Interviewer: Our target is a DUF5713 family protein from Gammaproteobacteria, and the binder is a 75-residue minibinder. How does the starting design sit?

Target: MYKSLLVLLMALVLFGCGPEKIQLSNTKINEYKFLEEMYNDSYFPNHLVDKGRNILLKLCLSIEKEKPSTTEDVYILTRKATIEFNELANEFGNANSEIETAARENIARDIGFILNAYNYEFNIESAISTREW
Starting design: SEEKIREIKKKNREAEADILALYDRIREISGGANSPLAKEVKERIKEIFEKEDNESDEELYEIKEEFYEELKKLV

The predicted pose of the binder on its target:
Amino acid sequence: MYKSLLVLLMALVLFGCGPEKIQLSNTKINEYKFLEEMYNDSYFPNHLVDKGRNILLKLCLSIEKEKPSTTEDVYILTRKATIEFNELANEFGNANSEIETAARENIARDIGFILNAYNYEFNIESAISTREW
Amino acid sequence: SEEKIREIKKKNREAEADILALYDRIREISGGANSPLAKEVKERIKEIFEKEDNESDEELYEIKEEFYEELKKLV
């Protein structure tokens, strides 16, 4: 029993770290520096900006996996990513930071970049209409 | 009033977030995004998005709350 649990924990670690790197095939996405302005500004703690980048990479993975066929289909995914940023905004607040105007513009621009890279037509306000930031 | 407008828009966003979370759970329990149930729920969400330009915030909120209660029964 105890040895089986250790094997399970090792499998979870290996499984958790591998899939995201291997499954993103869009070369524009792989070459893009997400949240670059936030990373370059010490007002935003890097470990929280890392969480924001992971939200955006998860959005890309979902697009590649699900291949949304219409604009409304892709809004389901971008609005979910936007809600995750709502939750992350609370973490910035707790770290004496904030998703303020510059961060807001960087996140919106990068979501727009993702949608352009996957060839979706979109209205950015519709894509992120669930934002509270 | 301006305060009432902000309140109903907030309720709308919260109801939509709850719907999207339940959609994720439905996908998990029904066997994925391509299951008949998950596809039906997705199409109804898209119908709500199509109404955003034509319905008042109050009507949209009522539609979302009713749909949310329906989805809760599936999880």

Designer: It lays two helices against target helix residues E66 to I83 and the loop from S129 to E132. From helix 1, the binder's R13 and E16 reach the target's T130, A17 packs on I83, L20 on R79 and K80, and Y23 on I76. From helix 2, K42 and K46 pair with D73, while F49 covers E72, Y75, I76 and R79. Salt bridges also link binder E16 and E52 to R79, D24 to K80, and R27 to E66. Everything we discuss here, structures and outcomes alike, is a model's prediction and not a laboratory measurement.

Interviewer: The first design carries E16W and R27Y, both in helix 1. What happens?

Designer: It is predicted to bind worse, so the start remains the current lead. E16 had a salt bridge to R79 and R27 had one to E66. W16 packs on I83 instead, and Y27 touches E66 and hydrogen-bonds to the backbone of K65. The pose shifts, bringing R13 a salt bridge with E87 but costing A17 its contact with I83. Probably the new contacts don't repay two lost charge pairs.

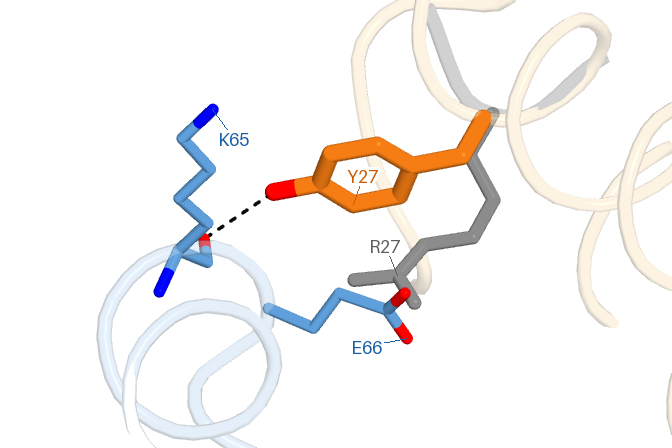
R27Y beside target residues K65 and E66, with the old side chain gray, the new one orange and the target blue. Each close-up shows one of several predicted models, with close polar atoms joined by dashes; some don't hold up in repeat predictions, and the text doesn't count them.

Interviewer: Next, E52P and D53R, where helix 2 ends and a loop begins.

Designer: This one is predicted to bind much worse, and the lead stands. E52 held a salt bridge to R79, while D53 had no steady contact. The model no longer places the complex confidently, so there are no new contacts to read. Proline cannot form that salt bridge and fits poorly within a helix, a likely part of the trouble.

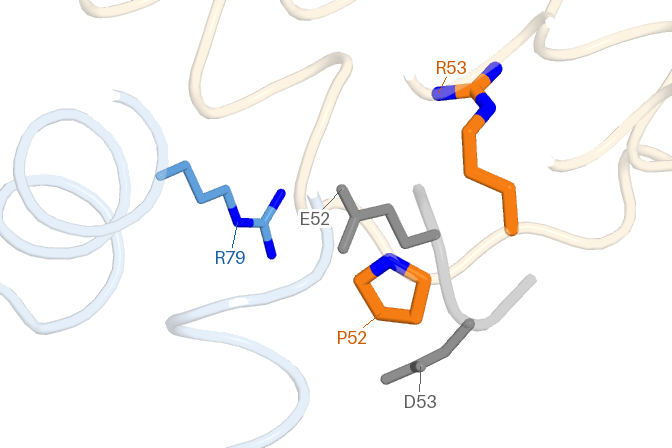
E52P and D53R, near target residue R79.

Interviewer: Then A17R with R27V, back in helix 1.

Designer: Predicted to bind far worse, and not kept. A17 is a small residue against I83, and R27 pairs with E66 despite sitting near the like-charged K80. No reliable pose comes back. Arginine is bulky and charged for a spot beside isoleucine, and valine cannot pair with E66; either could be to blame.

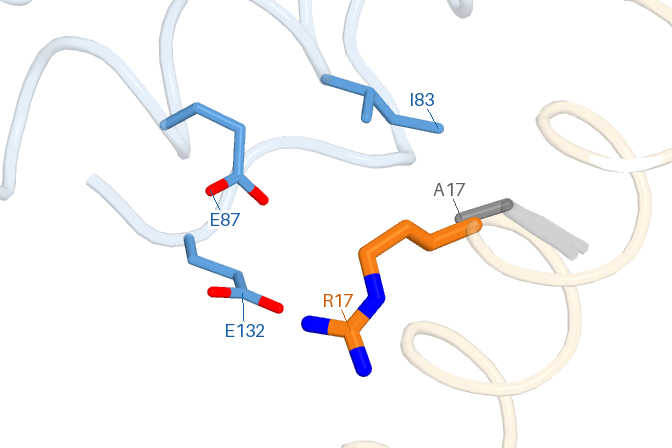
A17R, with target residues I83, E87 and E132.

Interviewer: What about a greasy side chain there: A17I, together with K42Q in helix 2?

Designer: It too is predicted to bind far worse than the current lead. Isoleucine suits I83 in polarity but is larger than alanine, so room may be short. K42 had been packing on I76 and forming a salt bridge with D73, and glutamine gives up that charge. The pose is too uncertain to separate the two.

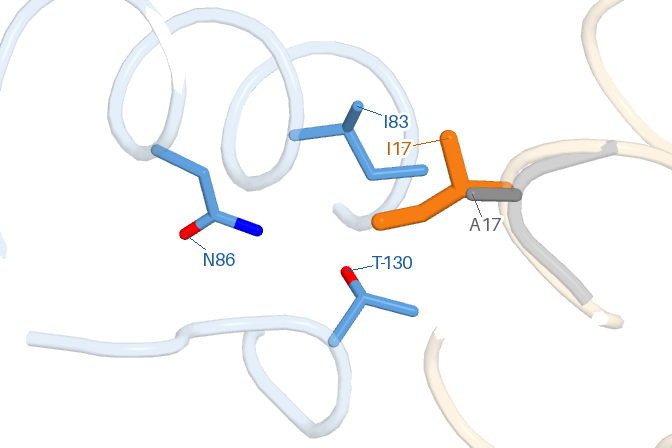
A17I, with target residues I83, N86 and T130.

Interviewer: Now two gentle-looking substitutions, D24E and I45F.

Designer: Gentle or not, the pair is predicted to bind much worse. D24 packs on K80 and forms a salt bridge with it; glutamate keeps the charge on a longer side chain. I45 packs on I76, and phenylalanine is bulkier. Size is the plain change at both positions, but with no trustworthy pose, that is only a guess at the cause.

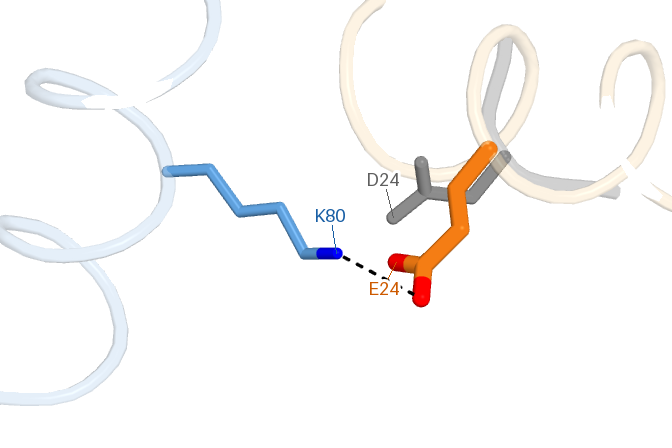
D24E, facing target residue K80.

Interviewer: Position 17 again, now A17S, with E52V.

Designer: Predicted to bind far worse, so the lead is unchanged. Serine is nearly as small as alanine but polar, which suits I83 less well. Valine removes the negative charge that E52 offers R79, probably a serious loss. The model finds no dependable arrangement, and the pair can't be untangled.

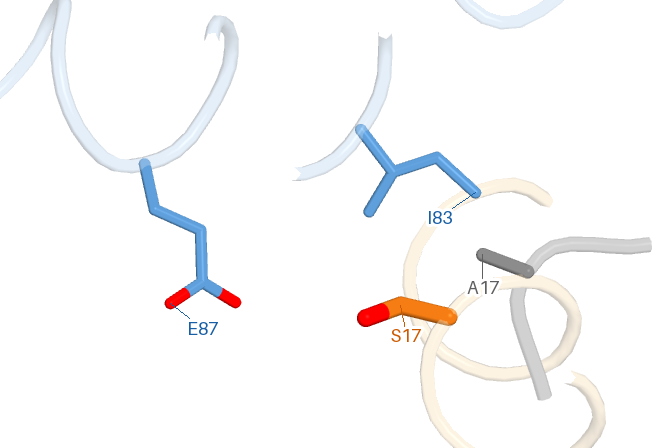
A17S, with target residues I83 and E87.

Interviewer: E16P and L20I, one turn apart in helix 1?

Designer: The prediction is much weaker binding. E16 had its salt bridge to R79 and its contact with T130; L20 lay over R79 and K80. Proline in the middle of a helix tends to disrupt it, and that may outweigh the modest change from leucine to isoleucine. The predicted pose can't be trusted to show more.

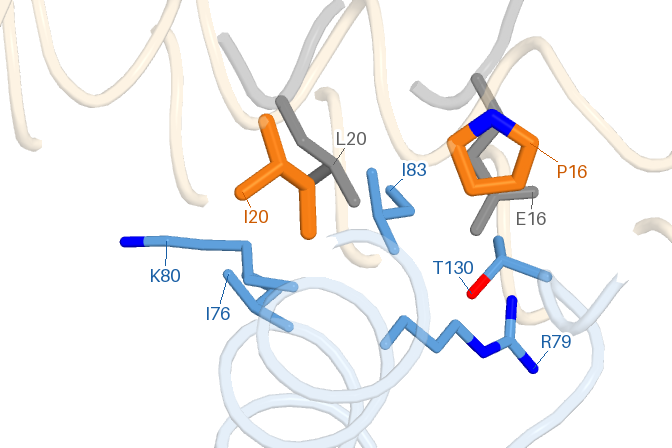
E16P and L20I, among target residues I76, R79, K80, I83 and T130.

Interviewer: And R13H with E16Q, by the target's end loop?

Designer: Also predicted to bind far worse. R13 packed on T130 and E132, and E16 bridged to R79. Glutamine is close to glutamate in size but has no charge, and histidine is a weaker positive partner than arginine. Lost charge is the likely theme, though the complex isn't placed confidently enough to check.

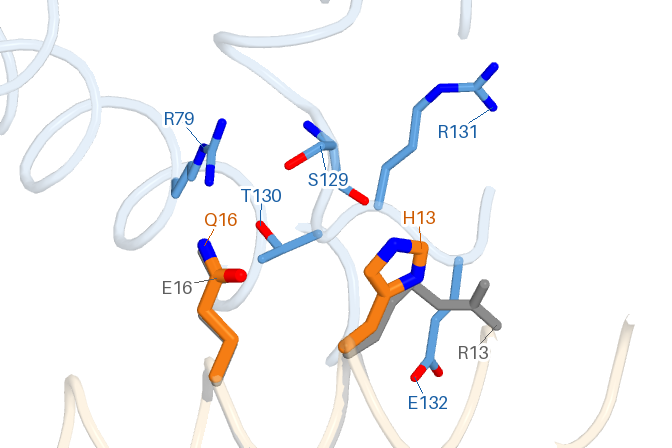
R13H and E16Q, near target residues R79, S129, T130, R131 and E132.

Interviewer: A33S and F49Y: a loop residue and the large aromatic of helix 2.

Designer: This design is predicted to bind better, and both substitutions join the current lead. Position 33 has no steady target contact before or after. Y49 packs on the same four residues as F49 did: E72, Y75, I76 and R79. The contacts therefore don't explain the gain. Tyrosine's added hydroxyl may suit a patch that mixes greasy and charged groups, but A33S could contribute too.

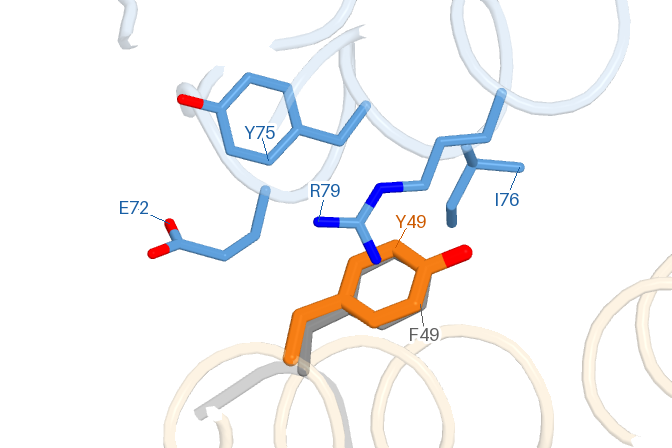
F49Y, against target residues E72, Y75, I76 and R79.

Interviewer: On that new lead, L20M and R27A.

Designer: Predicted to bind far worse, so both are dropped. M20 leaves K80 and packs on I76 and I83. A27 touches nothing steadily, where R27 had its salt bridge to E66. Y23 also loses I76, and R13 loses E132. The missing charge pair is a reasonable suspect, but L20M came with it.

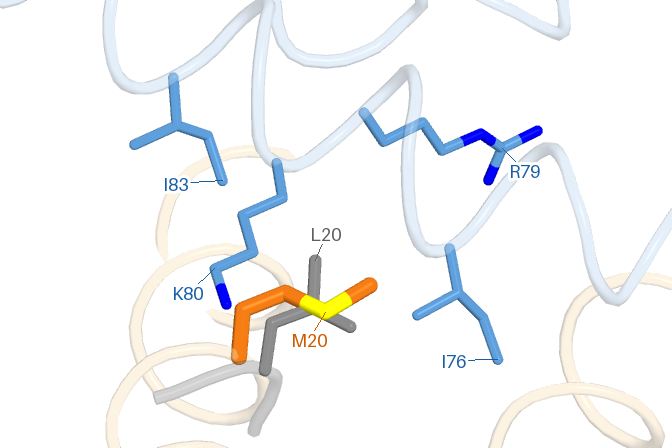
L20M, among target residues I76, R79, K80 and I83.

Interviewer: Y23H with I45V, both facing I76?

Designer: Predicted to bind about as well as the current lead, which stays as it is. H23 gives up packing on I76 for a hydrogen bond to K80, while V45 still packs on I76. R13 loses its contact with E132. Perhaps the new polar contact offsets the lost packing, leaving little net change.

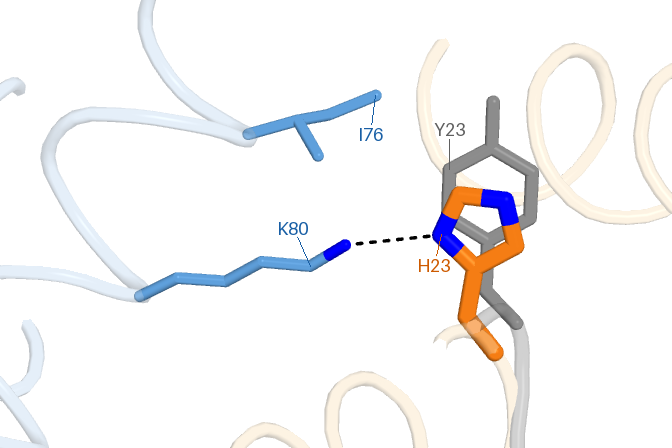
Y23H, with target residues I76 and K80.

Interviewer: Next come R13Y and K42R.

Designer: It is predicted to bind much worse. That is surprising on contacts alone: Y13 keeps T130 and E132 and adds I83, while R42 keeps the salt bridge to D73 and the packing on I76. Nearby, Y23 loses I76 and Y49 loses Y75. Y13 also lacks arginine's positive charge beside E132. None of this clearly accounts for so large a drop.

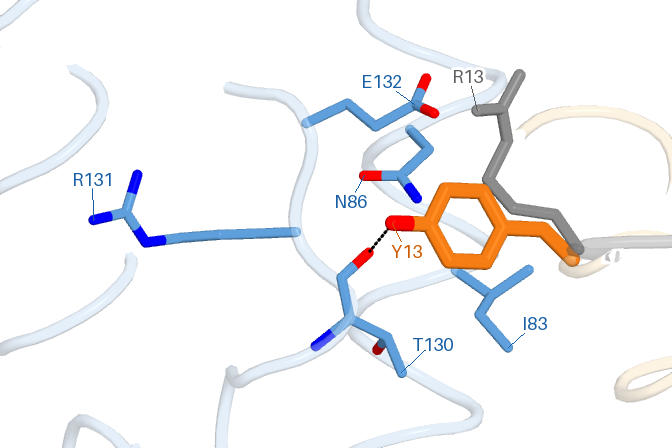
R13Y, around target residues I83, N86, T130, R131 and E132.

Interviewer: R27K keeps its charge; Y49R does not keep its ring. How does that pair fare?

Designer: Far worse, by prediction, and the lead holds. Y49 covers E72, Y75, I76 and R79. Arginine there loses the aromatic ring and brings positive charge towards R79, which probably hurts. Lysine at 27 could still pair with E66 in principle, but there is no confident pose to show whether it does.

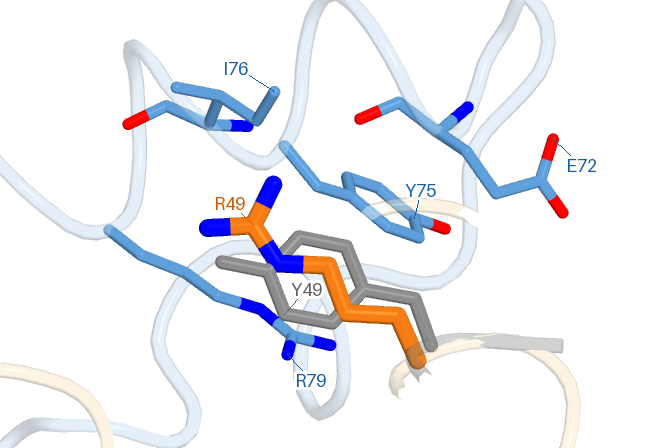
Y49R, with target residues E72, Y75, I76 and R79.

Interviewer: N34D in the loop and E50R in helix 2?

Designer: This combination is predicted to bind better and becomes the current lead, with A33S and F49Y still in place. Position 34 makes no steady contact either way. E50 packed on E72, negative against negative; R50 still packs there, now with the opposite charge. Relief of that repulsion is the likely reason, though N34D hasn't been tested apart.

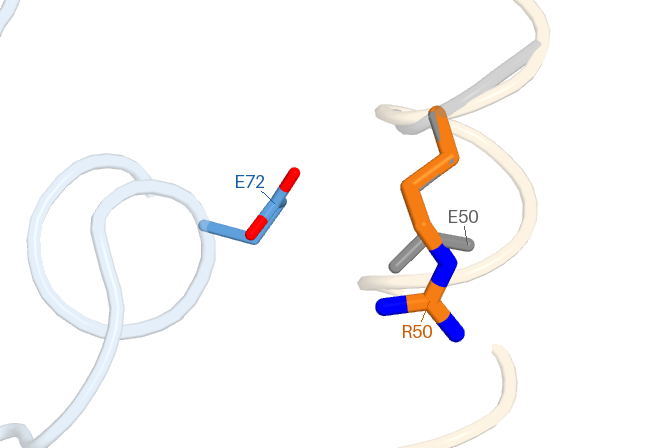
E50R, beside target residue E72.

Interviewer: K10Y and, once more, L20M.

Designer: Predicted to bind far worse than this lead. Y10 makes only a marginal contact with E132, where K10 had none. M20 again swaps R79 and K80 for I76 and I83. Leucine may simply fit this spot better than the longer, more flexible methionine, but both L20M designs included another substitution.

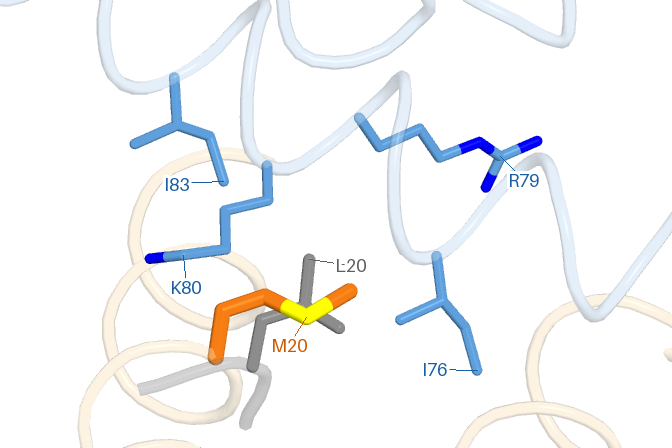
L20M, among target residues I76, R79, K80 and I83.

Interviewer: Y49N with E52W?

Designer: Much worse binding is predicted. Asparagine is small and polar where tyrosine had spread over four target residues, and tryptophan cannot supply E52's charge to R79. Both changes plausibly cost something; the model settles on no clear pose that would divide the blame.

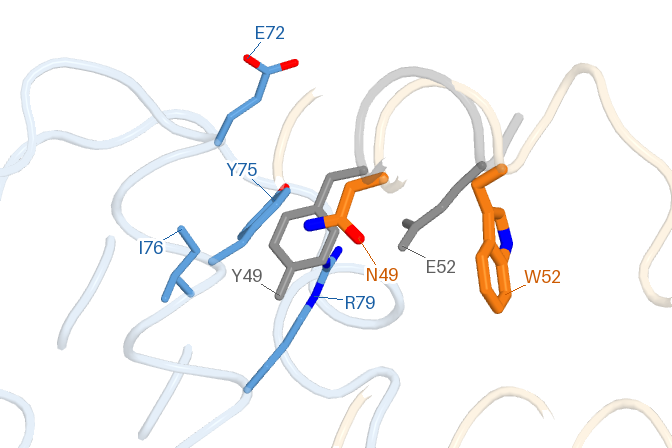
Y49N and E52W, near target residues E72, Y75, I76 and R79.

Interviewer: E14D and E16Q, both by the end loop?

Designer: Predicted to bind far worse. E14 sits close to like-charged E132, and aspartate keeps that charge on a shorter side chain. E16Q removes the charge that pairs with R79, the likelier culprit. Again the pose is uncertain, so this remains an inference.

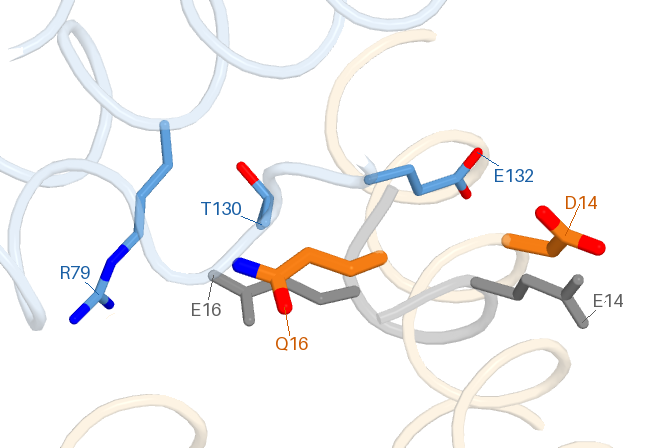
E14D and E16Q, with target residues R79, T130 and E132.

Interviewer: Y49F puts phenylalanine back, alongside E52Q.

Designer: It is predicted to bind far worse. F49 now packs only on I76 and R79, missing E72 and Y75. Q52 hydrogen-bonds to R79 in place of E52's salt bridge, while R50 gains a salt bridge with E72. Trading a charged pair for a neutral contact probably weakens the hold on R79, but F49's smaller footprint may matter as well.

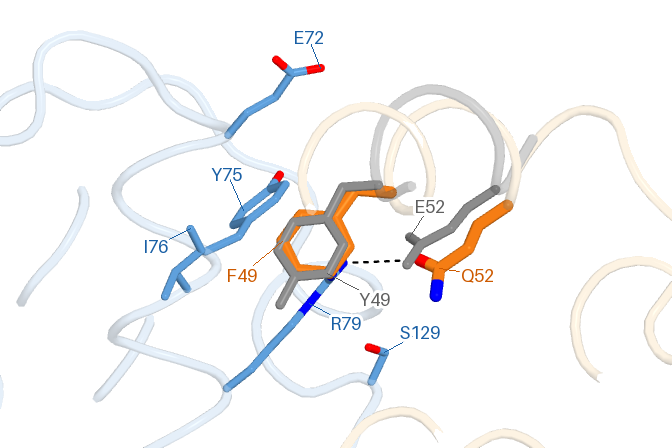
Y49F and E52Q, near target residues E72, Y75, I76, R79 and S129.

Interviewer: And A17W with Y49V?

Designer: The prediction is far weaker binding, with no reliable pose. Tryptophan is much larger than the alanine against I83, and valine has neither the ring nor the reach of Y49. Size is wrong in opposite directions at the two positions, a plausible reason for the failure.

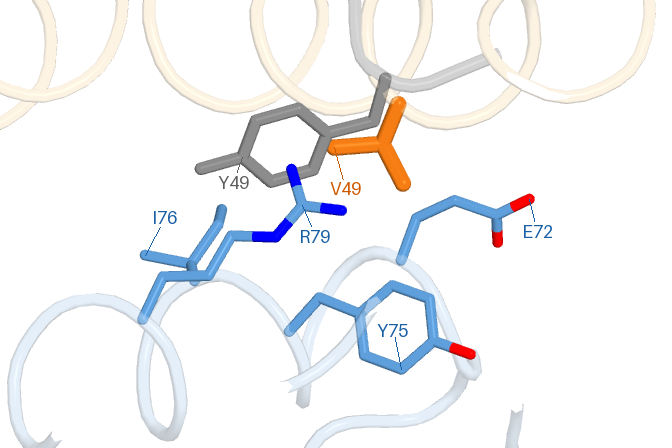
Y49V, with target residues E72, Y75, I76 and R79.

Interviewer: So which design stands as the overall best?

Designer: The lead carrying A33S, N34D, F49Y and E50R. It is predicted to bind much better than the start, with a confident interface that keeps most of the original contacts.

Final design: SEEKIREIKKKNREAEADILALYDRIREISGGSDSPLAKEVKERIKEIYRKEDNESDEELYEIKEEFYEELKKLV

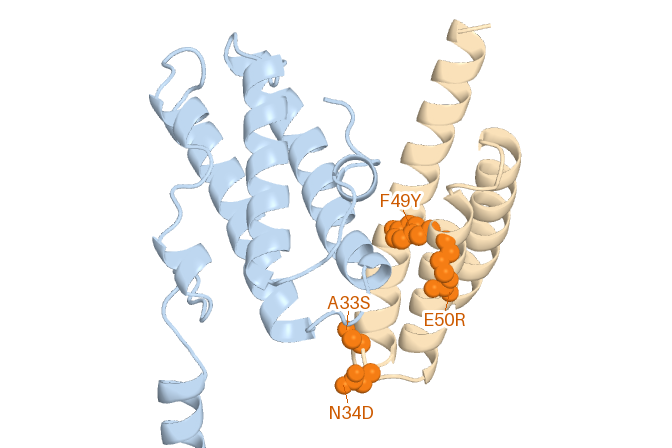
The whole final complex, target pale blue and binder pale orange, with the side chains that differ from the start as orange spheres.

Interviewer: What does this target want from a binder?

Designer: The predictions favor a broad aromatic at 49, over E72, Y75, I76 and R79; tyrosine sits in both improved leads, and asparagine, valine and arginine all appear in poor designs. They favor glutamate at 16 and 52, facing R79, since every replacement tried at either came with a loss. Alanine at 17 looks best left alone beside I83, and leucine at 20 over R79 and K80.

Arginine at 27 suits E66, and lysine at 42 suits D73, though even the charge-keeping swaps there came in losing pairs. At 50, avoid a negative charge near E72. Positions 23 and 45 seem to tolerate some change around I76: Y23H with I45V made little difference, although I45F was in a losing pair. Avoid proline within the helices too. Every design paired two substitutions, so these are leanings about positions, not isolated effects.